Biochemist: The target is a bacterial nucleoside phosphorylase domain-containing protein: MVQGIPLTGIIIATDLEAEPFIKALKMQEIEDRPFPVYGCDNIFLSISGIGKANAAMATAYMCSKFDPKWIMNLGAAGATQASRELGDIYHIEKVIEPDRPHPASGTPYVQIPDVLPGFKKAVLATQDRAVDDIETFRQIAPLADLVDMEGASVVQASKRFGKRCLLFKFVSDTPIHAGQRELIMEHVKHYGAPFCEFISNEVIPVLAPRNDKKRCYVLI

The starting binder is a nanobody, numbered sequentially along its chain: QVQLQESGGGLVQAGGSLRLSCAASGFTFSDATMGWYRQAPGKEREFVAAIFSDGITLYADSVKGRFTISRDNAKNTVYLQMNSLKPEDTAVYYCAAYQEVGGELGDYWGQGTQVTVSS

A model of the two together, with the target as the first chain:
Amino acid sequence: MVQGIPLTGIIIATDLEAEPFIKALKMQEIEDRPFPVYGCDNIFLSISGIGKANAAMATAYMCSKFDPKWIMNLGAAGATQASRELGDIYHIEKVIEPDRPHPASGTPYVQIPDVLPGFKKAVLATQDRAVDDIETFRQIAPLADLVDMEGASVVQASKRFGKRCLLFKFVSDTPIHAGQRELIMEHVKHYGAPFCEFISNEVIPVLAPRNDKKRCYVLI
Amino acid sequence: QVQLQESGGGLVQAGGSLRLSCAASGFTFSDATMGWYRQAPGKEREFVAAIFSDGITLYADSVKGRFTISRDNAKNTVYLQMNSLKPEDTAVYYCAAYQEVGGELGDYWGQGTQVTVSS
Repeated sequence: MVQGIPLTGIIIATDLEAEPFIKALKMQEIEDRPFPVYGCDNIFLSISGIGKANAAMATAYMCSKFDPKWIMNLGAAGATQASRELGDIYHIEKVIEPDRPHPASGTPYVQIPDVLPGFKKAVLATQDRAVDDIETFRQIAPLADLVDMEGASVVQASKRFGKRCLLFKFVSDTPIHAGQRELIMEHVKHYGAPFCEFISNEVIPVLAPRNDKKRCYVLI
Repeated sequence: QVQLQESGGGLVQAGGSLRLSCAASGFTFSDATMGWYRQAPGKEREFVAAIFSDGITLYADSVKGRFTISRDNAKNTVYLQMNSLKPEDTAVYYCAAYQEVGGELGDYWGQGTQVTVSS
């Protein structure tokens, strides 16, 4: 067990979303089971896999294994309104789970992440069923600005371990892109780089102080 | 009406100290996340420090070890103690809050206070 150094644990669902961060931060693979984990200085990054169960398990592993001070979930999200711009970056202030209604009230469960002032804010809906058709976007739009498959479970798992959790997402698709999987993946590649630059320059330095004994490049 | 009023700015020589204060009203201060940002001429506004309702703090790497954020919930005031000041700390410093007011969440900003560090 490494003692005395505060750590930030980053949870990202896919290799495609994680690759810009691994390269920009010059991270080294530390583990490949039960989840791929990369590290540099006081930062660990795990690739969780898609969906709530994978993200929750990866977050729990990160918390148990490395005992970070901060958890951060990063990745792409679909916007529920066509008027939102591809590549726009949001700090998530509230997460709902449309596919997990509370048994007594019927209302979706809510997860509240930690929130910093000064970033553009959004409400996120997390569910295990991918949102890939216009009708589902329309049903979610009154409830949330963005949709993903991981955010709520990262917040939930972080709370179980007493860890603070920040969520940042970038827009990879809108309702006009519904069902266009290959195009959406192209958007993730294209807009993932500016997202990585933003997080590396504006957020990571706040959470993970530089270790004078080790050097990593935080900027690209 | 939400109000954030910064004070304590001024001119100081390099190596000196200043303490900024931000008096808050119009919301439940003890529930809010409070922060300090700064903006130098011709640059983007940048994060300096934040303090959560439970007292946990965050700092930009450039100020860590030199600046200390604190809050006094009884006085509805957040402070920024700035030590070992450098010319590159010269900026307008803004107090910020993230809080629910009237049932809506949002960011709230003060007018700013000028800090000038002479070489």

Where does it sit?

Structural biologist: Across the target's loop from V115 to G118. On one side, the binder's CDR3 meets target E93 and K121. On the other, CDR2 meets target R164 and a hydrophobic patch of W70, L116, V206 and L207. All structures and outcomes here come from a prediction model rather than laboratory measurement.

Biochemist: How does the swap F52->Y in CDR2 fare?

Structural biologist: It ranks worse than the start. F52 rests against target W70, L116 and R164, and the tyrosine candidate has no reliable pose. Its hydroxyl may be costly to bury there.

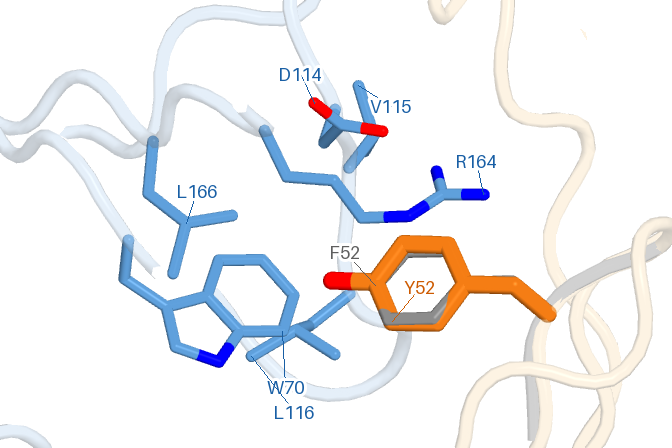
F52->Y near target W70, L116 and R164, with the old side chain gray, the new one orange and target residues blue. In every panel, a dashed line is a polar contact in that particular model; the text follows the consensus of the predictions, so the two can differ.

Biochemist: And Y98->Q, in CDR3?

Structural biologist: Binding is less likely, by the model. Y98 hydrogen-bonds to target E93 and lies against V115, P117 and K121. Glutamine's placement is uncertain; it offers hydrogen bonds but probably cannot replace the ring's broad surface.

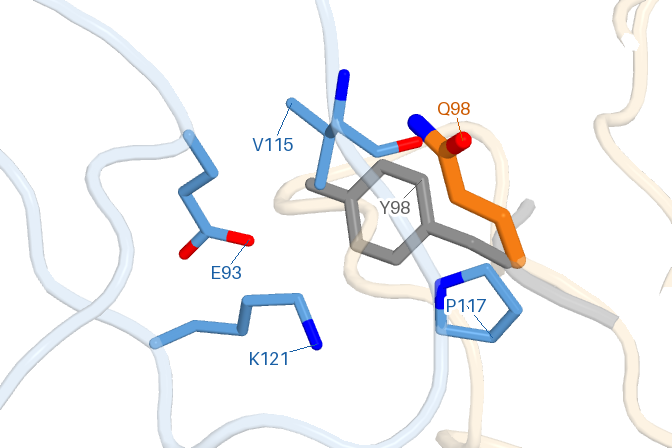
Y98->Q beside target E93, V115, P117 and K121.

Biochemist: What about D107->E, also in CDR3?

Structural biologist: That ranks worse. D107 touches target P117, hydrogen-bonds to the G118 backbone and forms a salt bridge with K121. Glutamate keeps the charge but yields no dependable pose, suggesting that reach matters too.

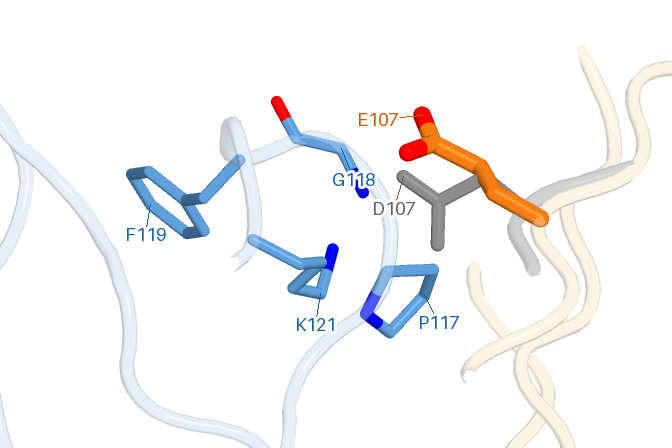
D107->E with target P117, G118 and K121.

Biochemist: Suppose it is D107->S?

Structural biologist: This candidate also ranks below the start. Its contacts are uncertain, but a neutral serine cannot supply the salt bridge to target K121, a plausible cost.

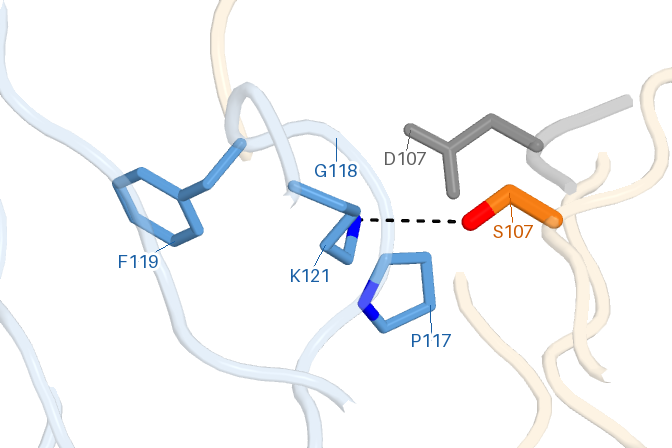
D107->S near target P117, G118 and K121.

Biochemist: Back in CDR2, what does F52->K do?

Structural biologist: The model finds it less likely to bind and cannot place it confidently. Lysine removes the ring from target W70 and L116 and would bring a positive charge near R164; either could hurt.

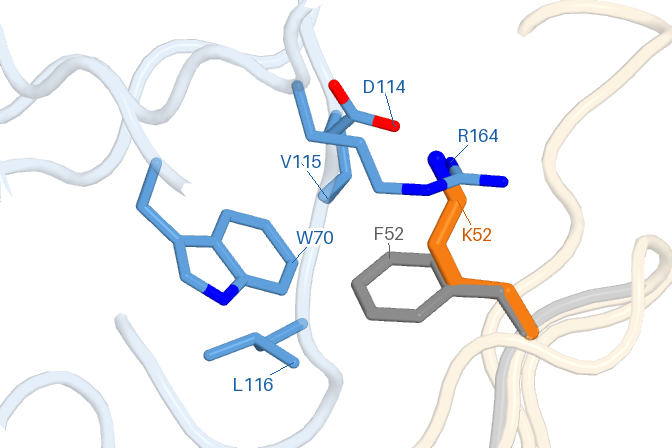
F52->K among target W70, L116 and R164.

Biochemist: How about D107->W?

Structural biologist: It ranks worse, so the start remains the best design so far. No trustworthy pose emerges. Tryptophan lacks the charge to pair with target K121 and may crowd the loop at P117 and G118.

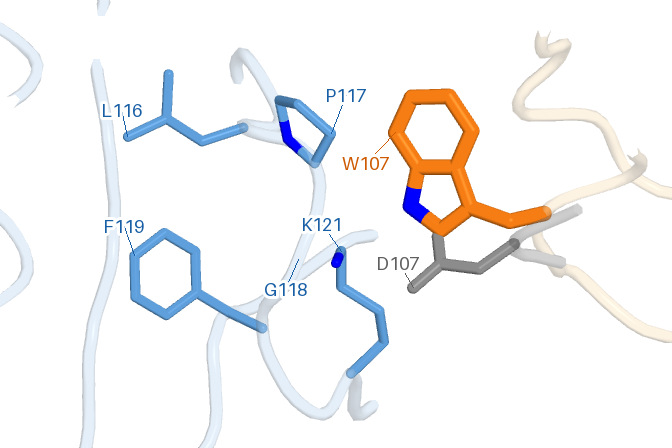
D107->W alongside target P117, G118 and K121.

Biochemist: What happens with L105->S in CDR3?

Structural biologist: It ranks far better and is carried forward. Leucine leans on target E93, whereas serine hydrogen-bonds to it. A small polar side chain probably suits the surroundings of that carboxylate better than a greasy one.

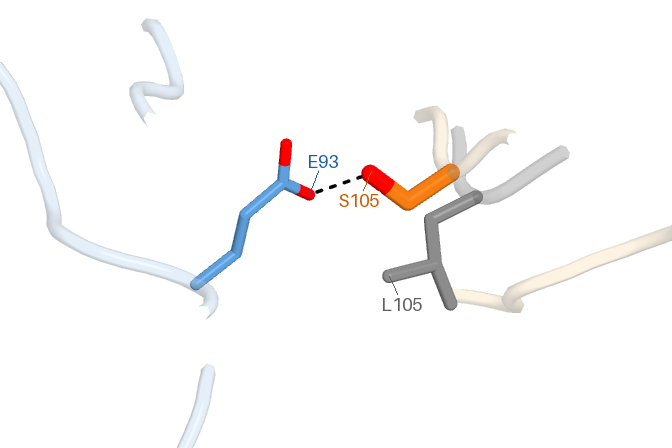
L105->S next to target E93.

Biochemist: On that background, how does L58->W in CDR2 do?

Structural biologist: Far worse than the best design so far. L58 nestles among target W70, L116, V206 and L207. Tryptophan is hydrophobic too, yet leaves the pose unresolved, so I suspect it is too bulky.

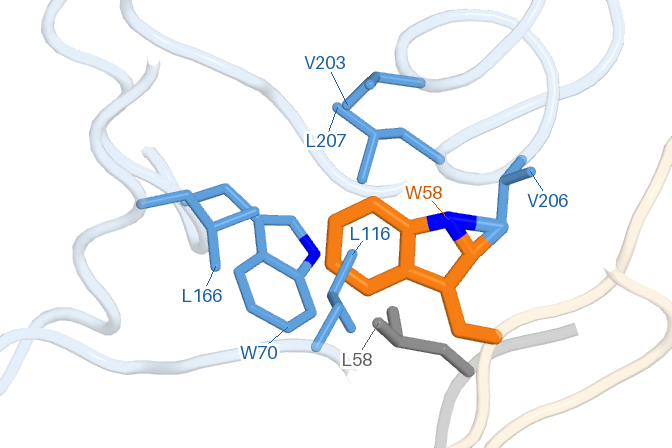
L58->W amid target W70, L116, V206 and L207.

Biochemist: And D107->L?

Structural biologist: By the model, it is far less likely to bind, with no reliable placement. Leucine roughly resembles aspartate in shape, but its side chain can neither hydrogen-bond to target G118 nor pair with K121. Taken together, the swaps here suggest that both charge and short reach matter.

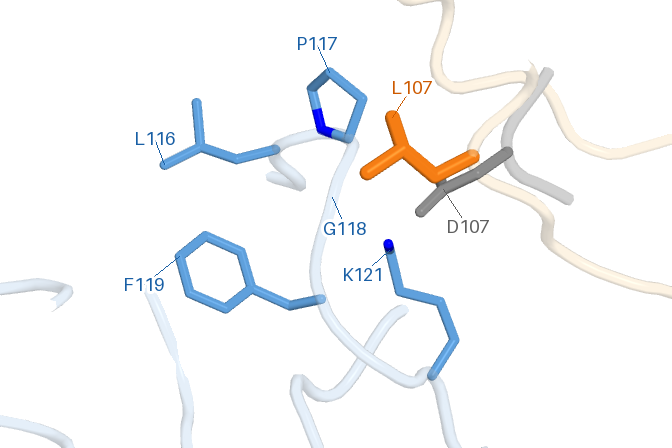
D107->L beside target P117, G118 and K121.

Biochemist: What of G35->P, in CDR1?

Structural biologist: That candidate ranks far worse. G35 only grazes target P117, and proline gives no dependable pose, so contacts explain little. Proline restricts the backbone and removes an amide hydrogen, which might disturb the nanobody's own fold.

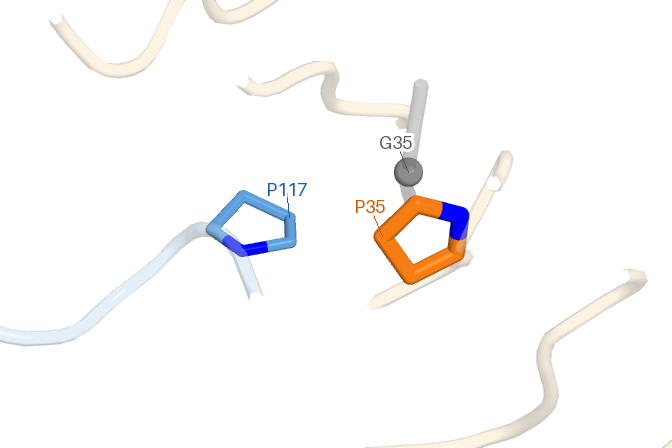
G35->P near target P117.

Biochemist: How does F52->K fare with S105 in the binder?

Structural biologist: It ranks far below the best design so far, and its pose is again uncertain. The serine apparently cannot compensate for losing the ring against target W70, L116 and R164.

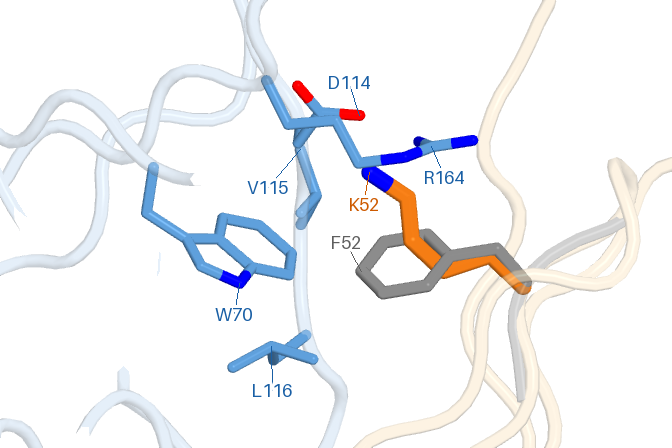
F52->K with target W70, L116 and R164.

Biochemist: Nearby in CDR2, what about D54->Q?

Structural biologist: Predicted binding becomes far less likely. D54 forms a salt bridge with target R164, which neutral glutamine cannot do. That loss is the probable cause, though the new contacts are unresolved.

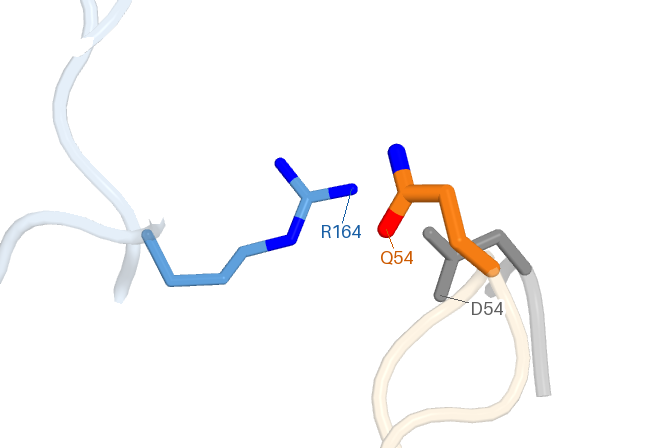
D54->Q next to target R164.

Biochemist: And I56->Y, in the same loop?

Structural biologist: It ranks better and joins S105 in the best design so far. Isoleucine touches target R164, while tyrosine also reaches K69 and W70. Binder F52 loses its contact with R164, but the wider aromatic coverage seems to outweigh that.

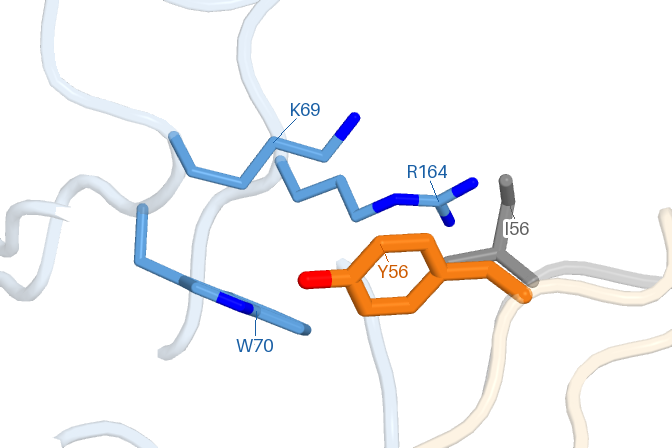
I56->Y among target K69, W70 and R164.

Biochemist: What does Y59->R in CDR2 give?

Structural biologist: About the same ranking, so Y59 stays. Tyrosine only brushes target P205 and V206; arginine does likewise and skims P209. Neither appears to contribute much to the interface.

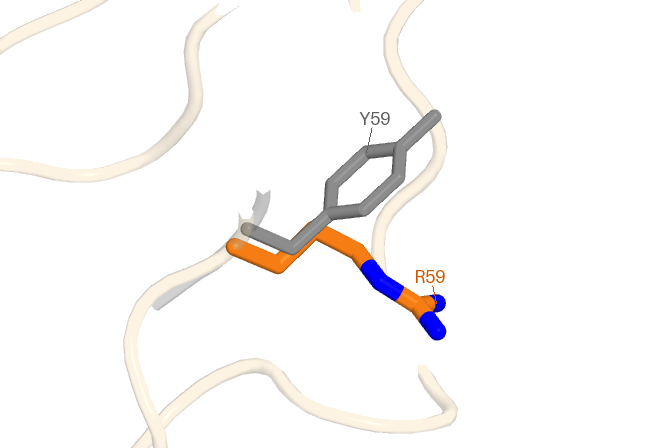
Y59->R, with no target residue close enough to be drawn.

Biochemist: How about Q99->A in CDR3?

Structural biologist: The model judges it more likely to bind, and the swap is kept. Neither residue makes lasting contact with the target, and binder S105 loses its hydrogen bond to target E93, so the contacts don't explain the gain. An effect on CDR3's shape is one possibility.

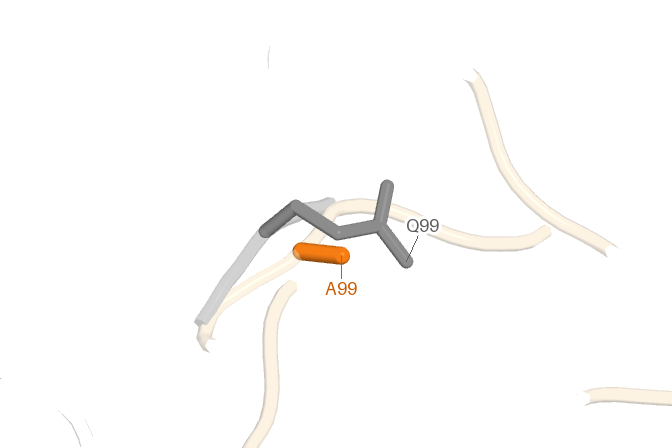
Q99->A, with no target residue near enough to be shown.

Biochemist: And S105->L on this background?

Structural biologist: It ranks far worse, so serine stays. Both residues now only graze target E93, which means the earlier hydrogen bond cannot be the whole explanation. Serine's size or polarity may suit this loop, but the contacts don't settle it.

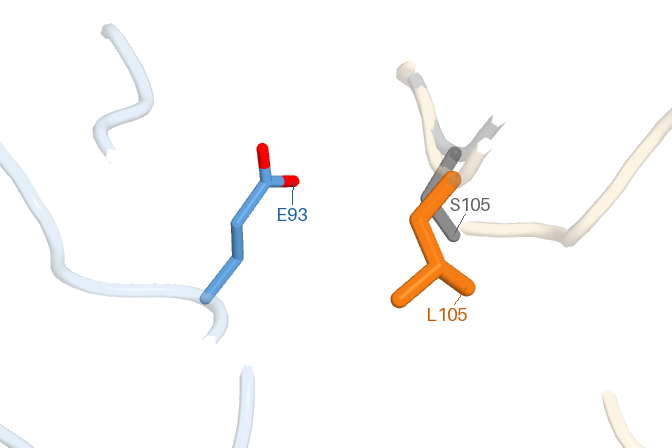
S105->L beside target E93.

Biochemist: Which candidate is best overall?

Structural biologist: The one carrying I56->Y/Q99->A/L105->S, which ranks far better than the start and has a confidently predicted interface. Its sequence is: QVQLQESGGGLVQAGGSLRLSCAASGFTFSDATMGWYRQAPGKEREFVAAIFSDGYTLYADSVKGRFTISRDNAKNTVYLQMNSLKPEDTAVYYCAAYAEVGGESGDYWGQGTQVTVSS

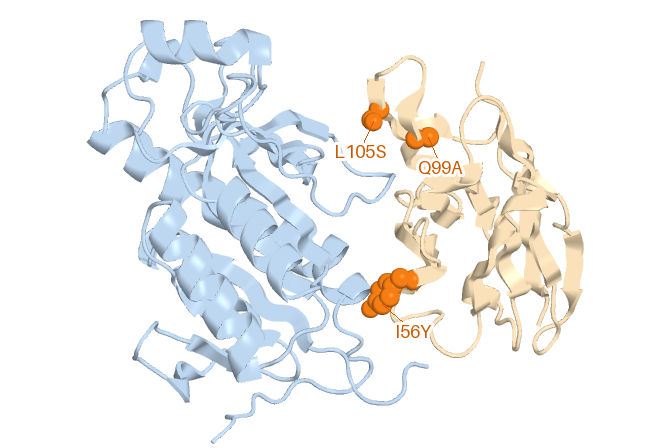
The final complex, with the target pale blue, the binder pale orange and the side chains of I56->Y/Q99->A/L105->S as orange spheres.

Biochemist: So what does this target want from a binder?

Structural biologist: The predictions favor close packing around target P117 and G118, with a salt bridge on either side. Binder T33, A96 and framework Y37 and W109 line that loop, with Y37 hydrogen-bonding to its backbone, though no swap tests these positions. In CDR3, the model prefers tyrosine at 98, for packing and a hydrogen bond to target E93, and aspartate at 107, facing target G118 and K121.

In CDR2, it favors phenylalanine at 52 and leucine at 58 on the hydrophobic patch, aspartate at 54 opposite target R164, and tyrosine at 56, which in the final design also hydrogen-bonds to target W70. Alanine at binder position 99 and serine at 105 are preferred despite little direct contact.

The predictions argue against a hydroxyl or positive charge at binder position 52, a bulky ring at 58, proline at 35 and leucine at 105. They also disfavor losing the ring at 98 or the charge at 54, and replacing D107, even with glutamate.